Designing a minibinder against a DUF3168 domain-containing protein

A leucine sits on a loop of the target, its oily side chain next door to a small, polar threonine. Around it lie the start of a helix, a run of prolines and an arginine on another loop. The target is a DUF3168 domain-containing protein from Micromonosporaceae, and the binder is a 79-residue minibinder that meets this site with its first two helices.

Target sequence: MIREHADAVLALLRAAPGTTALTVYDGAVAEDPVTGRSKPPPYALVYFADADPEEPDSRPLSARPARYVLRAYVHSVGLTATASRSVAERVRAALLNVRPTVAGRQCWPIRREDGQPPQRDDSTGSPVMDRVDVYRLESEPA

Starting binder sequence: SSKFDEEQERLNLEAGALFVEVMKKFPKNKEAKRLEREIIAALEEFEDMENPSDEEQERVLQKIKDLLQELKEVIEENQ

In silico complex, binder last:
Amino acid sequence: MIREHADAVLALLRAAPGTTALTVYDGAVAEDPVTGRSKPPPYALVYFADADPEEPDSRPLSARPARYVLRAYVHSVGLTATASRSVAERVRAALLNVRPTVAGRQCWPIRREDGQPPQRDDSTGSPVMDRVDVYRLESEPA
Amino acid sequence: SSKFDEEQERLNLEAGALFVEVMKKFPKNKEAKRLEREIIAALEEFEDMENPSDEEQERVLQKIKDLLQELKEVIEENQ
């Protein structure tokens, strides 16, 4: 369930409007196998979590989940605060109020739950500005 | 977008690529780290200008270019 919904969100982000492609990472900043290095900022880094931490088997046997909820924690990363905000604006344009396509599901328009101002992260020796916005995706059986 | 915004965007991308190279090859090189800070500061100077003249924009963009060239030279010297 999570994979299909996460893939839909990643596809929307990778199709984000703009003159240049938005670099999008899922769960980790990946290294290019030829250079041994990650792509530089600007980029989006996304972490996915189900909204409900309950075990699948904790639900009554008479009920299947009618609604699935996924949160996307989107880190908008740039060398400056302005660059980070620019990535965040592209992320918002790609996701907010967009109804994603997931096979066998009827998806609701994506909503934004939270946002934070950009913060400096220099813990790795390569300083970046990092802003987190939380988007909520919901779906039901089609 | 303006030609200045397009050039600043290109320079931002170039700076990021060079910063990744510094981290890979010589993450503790003091000259490279100083240049990284100066480049970030110059990028912020461009971004923070309010209604700048063409001349002001050209000056700051040239400052960024000069700093990037210095960083490229440091990278080449420390291969």

At the outset, binder helix 1 rests L13 on target P42, F19 on target L79, V20 on target P40 and M23 on target S126. From binder helix 2, K33 reaches target G125, E44 meets target T80 and R120, and E47 meets target T80 and T82.

Every structure here, and every gain, loss or tie, is a computed estimate rather than a measurement. Substitutions are always in the binder, and each variant is made from and compared with the incumbent, the best design so far.

Q: Does E47N improve predicted binding to the target?

A: No, it is predicted to bind worse. On binder helix 2, E47 hydrogen-bonds to target T80 and lies against both T80 and T82. With asparagine, no reliable binding arrangement emerges. The shorter side chain may be unable to reach those threonines.

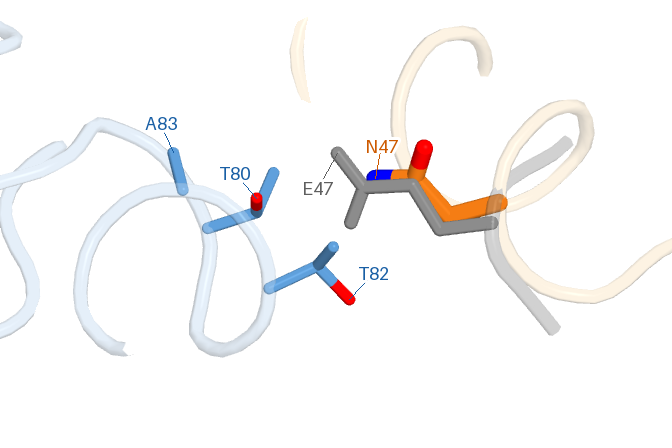
E47N beside target T80, T82 and A83, with the old side chain gray, the new one orange and the target's residues blue. Dashes in these pictures mark polar contacts in a single prediction; the discussion ignores those that don't recur across predictions.

Q: True or false: relative to the incumbent, K24L is expected to favor binding.

A: False; it is expected to disfavor binding. K24, on binder helix 1, only grazes target G36 and R37, yet the leucine variant cannot be placed with confidence. So light a contact explains little, though a greasy side chain may be ill suited to this polar edge.

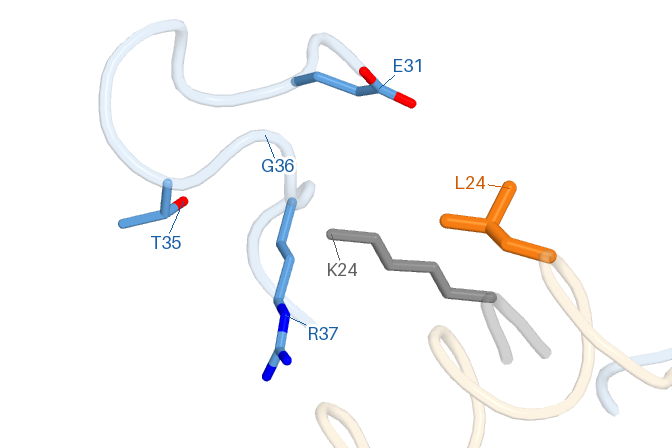
K24L with target E31, T35, G36 and R37.

Q: Is predicted binding preserved in the A15I variant?

A: No, the prediction is that it falls. A15, on binder helix 1, brushes target L79, and isoleucine leaves the complex uncertain. More hydrophobic surface beside a leucine can be useful, but a bulky, branched side chain may not fit here.

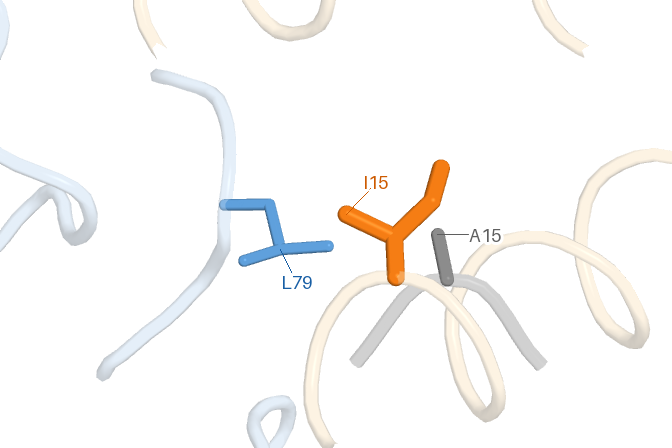
A15I next to target L79.

Q: Is the modelled effect of N12Q on affinity enhancing, neutral or detrimental?

A: Enhancing, as modelled. N12, on binder helix 1, scarcely reaches target L79 and A83, whereas glutamine packs against L79. Its extra methylene group probably supplies the reach while keeping a polar amide tip. N12Q joins the incumbent.

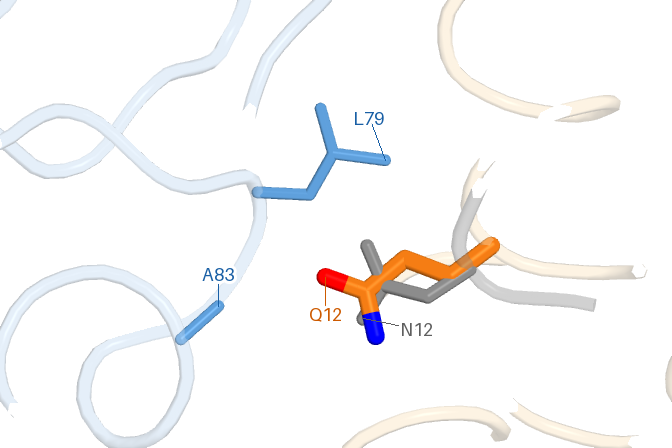
N12Q with target L79 and A83.

Q: Do M23P and L43R together help or hurt predicted binding?

A: They hurt the prediction badly. M23, on binder helix 1, lies against target S126, while L43, on helix 2, skims target L79 and T80. The variant has no dependable fit. Proline may disrupt the helix, and arginine may crowd the target loop, but the two effects cannot be separated.

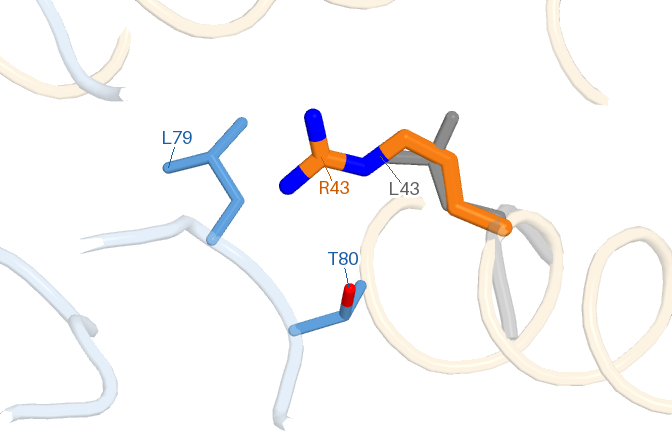
L43R near target L79 and T80, with the variant laid onto the earlier design's pose.

Q: Is K33I expected to leave the target bound more firmly than the incumbent does?

A: No, the expected grip is far weaker. K33, on binder helix 2, hydrogen-bonds to the backbone of target G125. An isoleucine side chain cannot make that bond, which may be why the variant finds no convincing position.

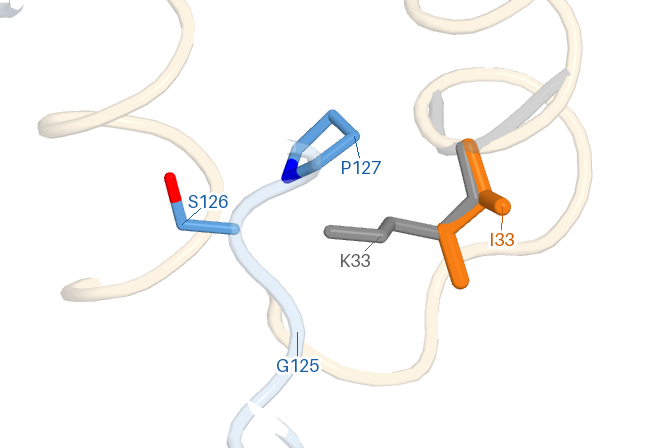
K33I near target G125, S126 and P127, overlaid on the earlier design's pose.

Q: Does A17K make the binder bind better in the model?

A: No, modelled binding stays about the same. Alanine and lysine alike only graze target P40 from binder helix 1, so the added length finds nothing new to hold. Elsewhere, binder K25 comes near target R37, another positive charge. The incumbent keeps its alanine.

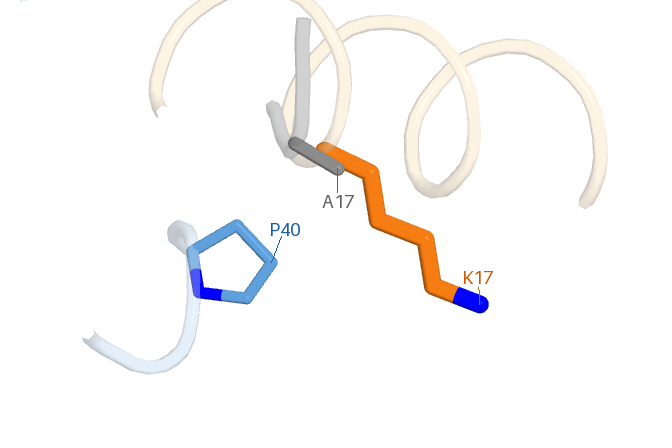
A17K beside target P40.

Q: True or false: E44Q is predicted to favor binding.

A: False; it is predicted to disfavor binding strongly. In the incumbent, E44 on binder helix 2 rests on target T80, and with glutamine the placement becomes unreliable. The two side chains are nearly the same size, which suggests that the carboxylate matters, through its charge or its ability to accept hydrogen bonds.

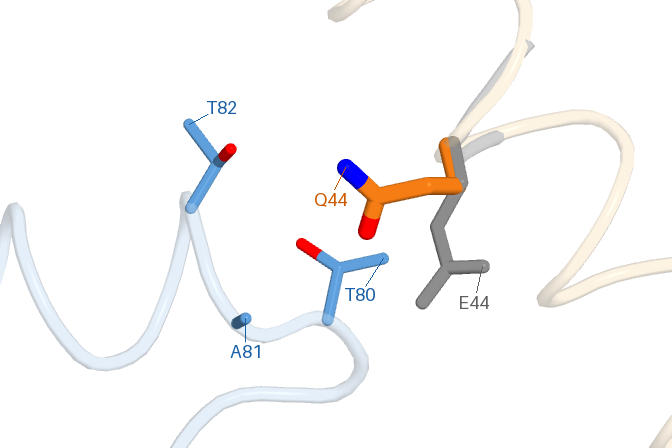
E44Q with target T80, A81 and T82, overlaid on the earlier design's pose.

Q: Does the E9P variant preserve computed binding?

A: No, computed binding is reduced. E9 makes only a glancing contact with target T19, but the proline variant has no well-defined complex. Proline lacks the backbone hydrogen that helical bonding uses, so a disturbance of binder helix 1 is a likely cause.

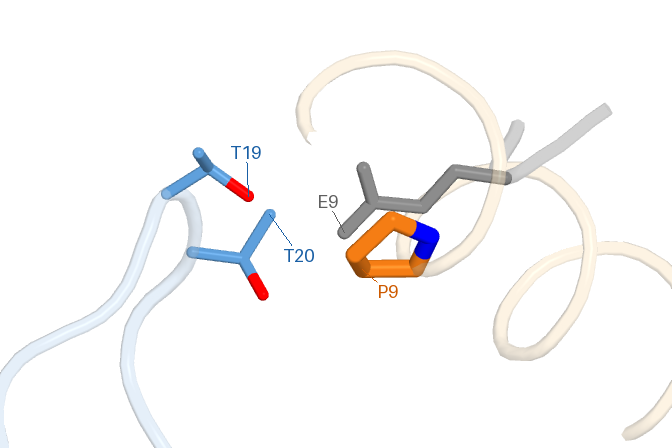
E9P near target T19 and T20.

Q: How should M23E with E44Y be classed for predicted affinity: enhancing, neutral or detrimental?

A: Strongly detrimental, by prediction. Binder M23 on helix 1 and E44 on helix 2 lie against target S126 and T80 respectively, and the variant cannot be reliably positioned. One substitution puts a charge on a packing residue, and the other trades a carboxylate for a large ring. Either or both could be responsible.

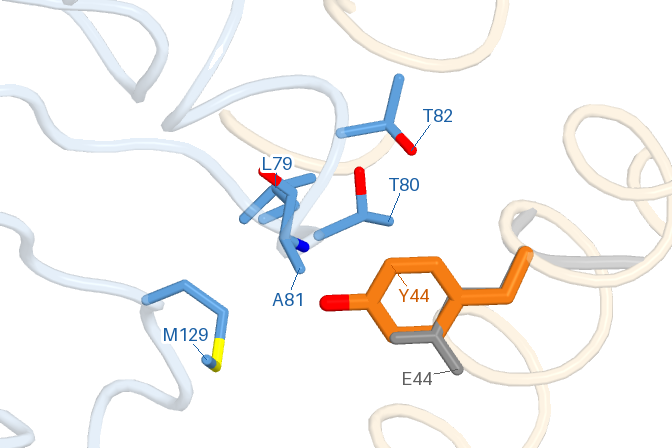
E44Y among target L79, T80, A81, T82 and M129, overlaid on the earlier design's pose.

Q: Is A17T expected to help or hurt?

A: It is expected to help. Threonine, like alanine, only brushes target P40 from binder helix 1, and binder K25 again approaches the like charge of target R37. These contacts do not explain the gain. A17T is carried forward alongside N12Q.

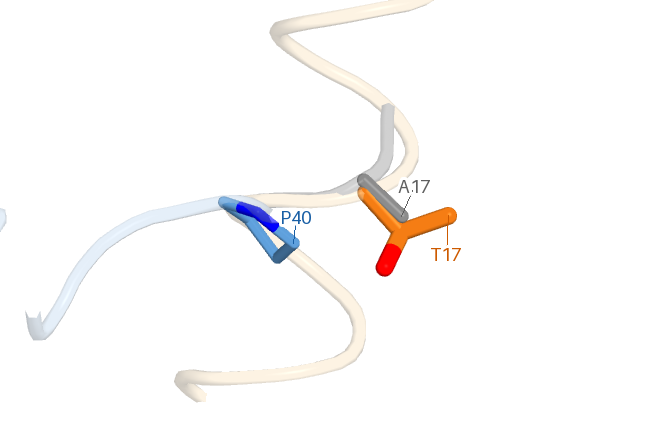
A17T beside target P40.

Q: In the model, does L13R hold the target more firmly than the incumbent?

A: No, the modelled hold is less firm. L13, on binder helix 1, now lightly touches target P40, P41 and P42, and arginine is just as loose against target T20, P40 and P42. Binder L43 gains packing on target T80, and binder K25 is no longer close to target R37, but binder E21 loses a salt bridge to that arginine. The lost bridge may outweigh the gains.

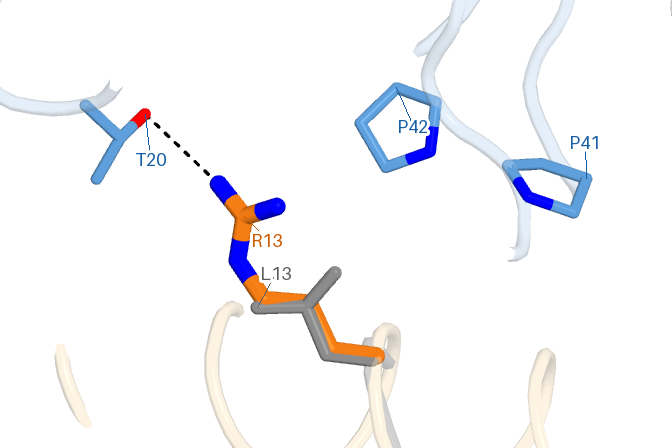
L13R with target T20, P41 and P42.

Q: Does K25D make for better predicted binding?

A: Yes, predicted binding goes up. K25, on binder helix 1, holds a positive charge near target R37, and aspartate turns that repulsion into a salt bridge, plausibly the source of the gain. Binder V20 also settles against R37, although binder E21 gives up its own bridge to it and binder K24 loses a hydrogen bond to the backbone of target G36. K25D enters the incumbent.

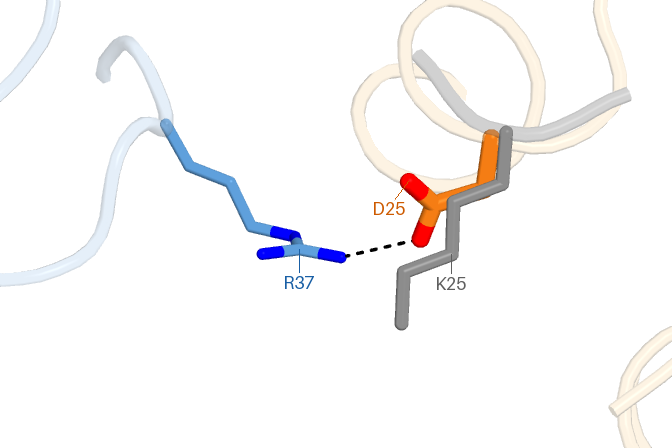
K25D next to target R37.

Q: True or false: compared with the incumbent, E47Y would favor binding in the model.

A: False; modelled binding is far worse. E47, on binder helix 2, still hydrogen-bonds to target T80 and rests against T80 and T82. With tyrosine, no trustworthy complex appears. The ring probably cannot stand in for glutamate in this arrangement.

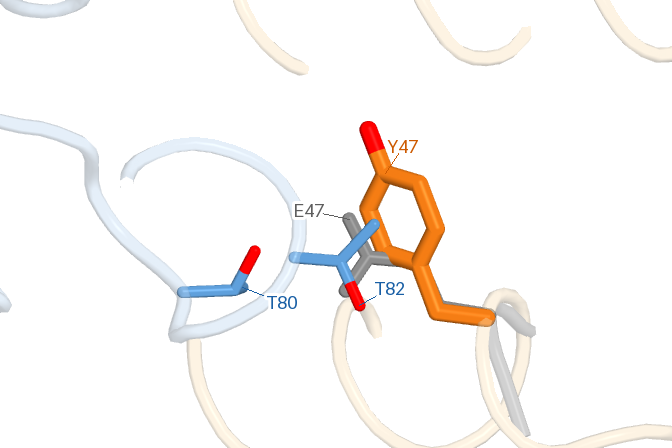
E47Y near target T80 and T82, overlaid on the earlier design's pose.

Q: Is binding expected to be preserved in the E44T variant?

A: No, it is expected to weaken. In this incumbent, E44 on binder helix 2 packs against target T80 and forms a salt bridge with target R120. Threonine loses the bridge and hardly reaches T80. Taken with E44Q, this suggests that the position needs glutamate's charge, and perhaps its length too.

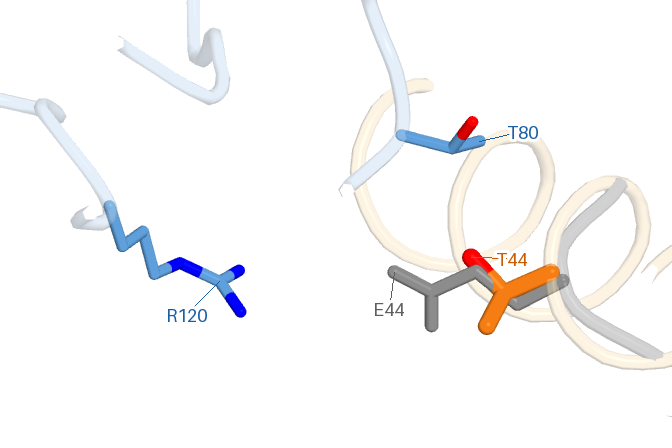
E44T with target T80 and R120.

Q: Is K24E enhancing, neutral or detrimental for computed affinity?

A: Neutral, as computed. K24, on binder helix 1, now forms a salt bridge with target E31. Glutamate instead packs and pairs its charge with target R37, and hydrogen-bonds to the backbone of target S38. Binder V20 gains contact with that serine, and binder E21 gains packing and a bridge with that arginine. Trading one charged partner for another may even out, despite the added contacts. The incumbent keeps K24.

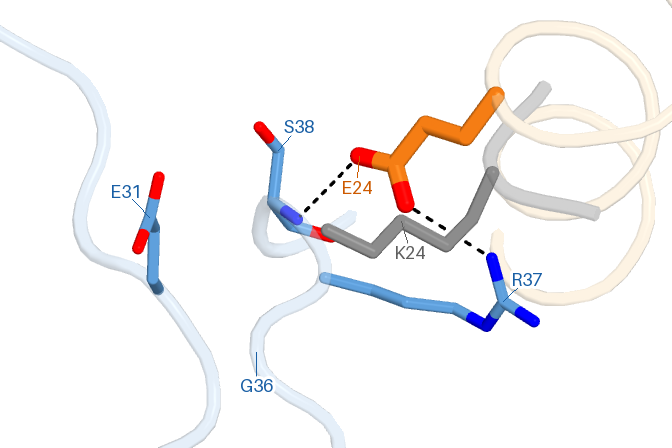
K24E among target E31, G36, R37 and S38.

Q: Do L13R and E47Y together help or hurt predicted binding?

A: They help the prediction greatly, and both pass into the incumbent. The binder shifts on the target. On binder helix 1, R13 packs against target P40 and P42, where leucine only skimmed P40 and P41. On binder helix 2, Y47 gives up glutamate's hydrogen bond to target T80 and lies across target T82, A83 and S86. Binder D5 gains packing and a hydrogen bond with target T19, and binder E9 a hydrogen bond with target T20. In exchange, binder V20 leaves target P40, and the salt bridges from binder K24 and D25 to target E31 and R37 disappear.

Each substitution alone is predicted to weaken binding, E47Y on this same incumbent and L13R on an earlier one. The likely explanation is that together they support a new position, in which the ring can cover the target helix while the arginine's long chain lies along the prolines.

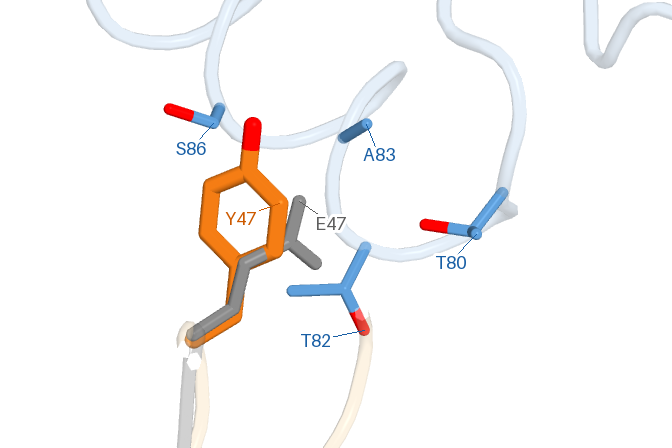
E47Y with target T80, T82, A83 and S86, with the old binder laid onto the new pose.

Q: Would Y47W be predicted to bind the target more firmly than the incumbent?

A: No, far less firmly by prediction. Y47, on binder helix 2, covers target T82, A83 and S86, whereas tryptophan leaves the binder without a clear placement. Its larger double ring may not fit this surface, or the tyrosine hydroxyl may be missed.

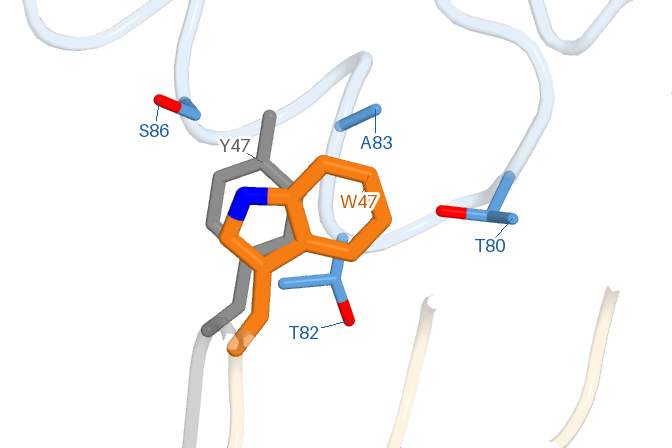
Y47W beside target T80, T82, A83 and S86.

Q: Does T17P improve modelled binding?

A: No, it is modelled to bind far worse. Binder T17 has only a slight contact with target P40, yet proline yields no credible complex. Since alanine, lysine and threonine are all tolerated here, the probable cause is a kink in the middle of binder helix 1.

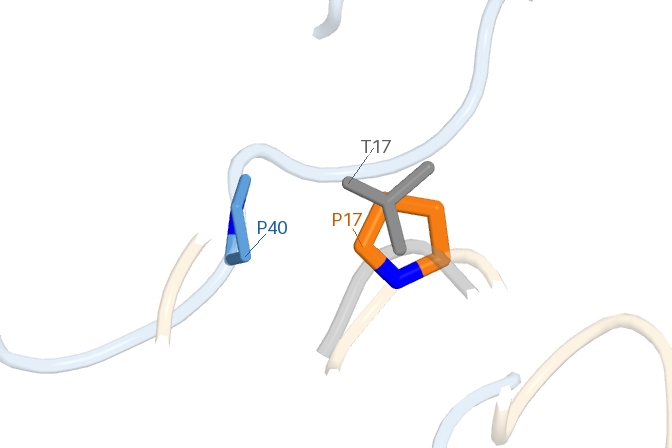
T17P next to target P40.

The best design overall carries N12Q, L13R, A17T, K25D and E47Y. It is predicted to bind far better than the starting design, and its interface is modelled with confidence.

Final binder sequence: SSKFDEEQERLQREAGTLFVEVMKDFPKNKEAKRLEREIIAALEEFYDMENPSDEEQERVLQKIKDLLQELKEVIEENQ

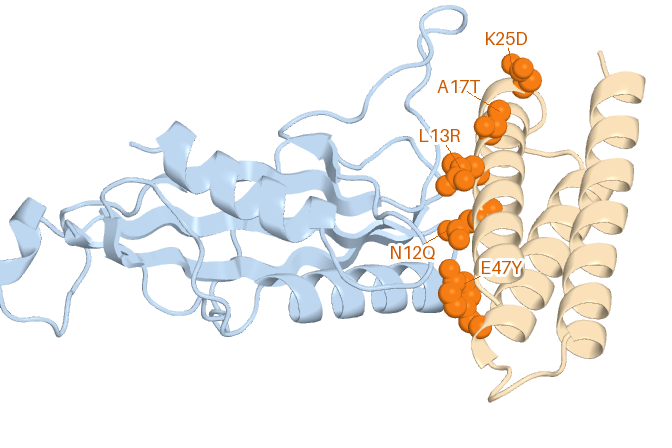
The whole final complex, with the target pale blue, the binder pale orange and the side chains that differ from the start as orange spheres.

The predictions favor a binder that surrounds target L79 and T80. Binder Q12 and F19 pack against the leucine, with glutamine long enough to hydrogen-bond to its backbone as well, while the hydrophobic binder residues I40 and L43 cover the threonine. Binder position 44 favors glutamate, which in the final design hydrogen-bonds to target T80 and T82. On either side, the predictions favor arginine at binder position 13 and tyrosine at 47 as a pair, one on the target's prolines and the other on its helix.

Toward the edges, polar binder residues S2, D5 and E9 meet target T19 and T20, binder V20 rests on target R37, and binder M23 lies on target G125 and P127. Threonine is favored at binder position 17 for reasons the contacts leave open. Aspartate is favored over lysine at 25, although its salt bridge does not survive the shift.

In the binder, the predictions argue against proline in helix 1, isoleucine's bulk at 15, hydrophobic replacements for the lysines at 24 and 33, uncharged replacements for E44, asparagine or tryptophan at 47, and either L13R or E47Y without the other.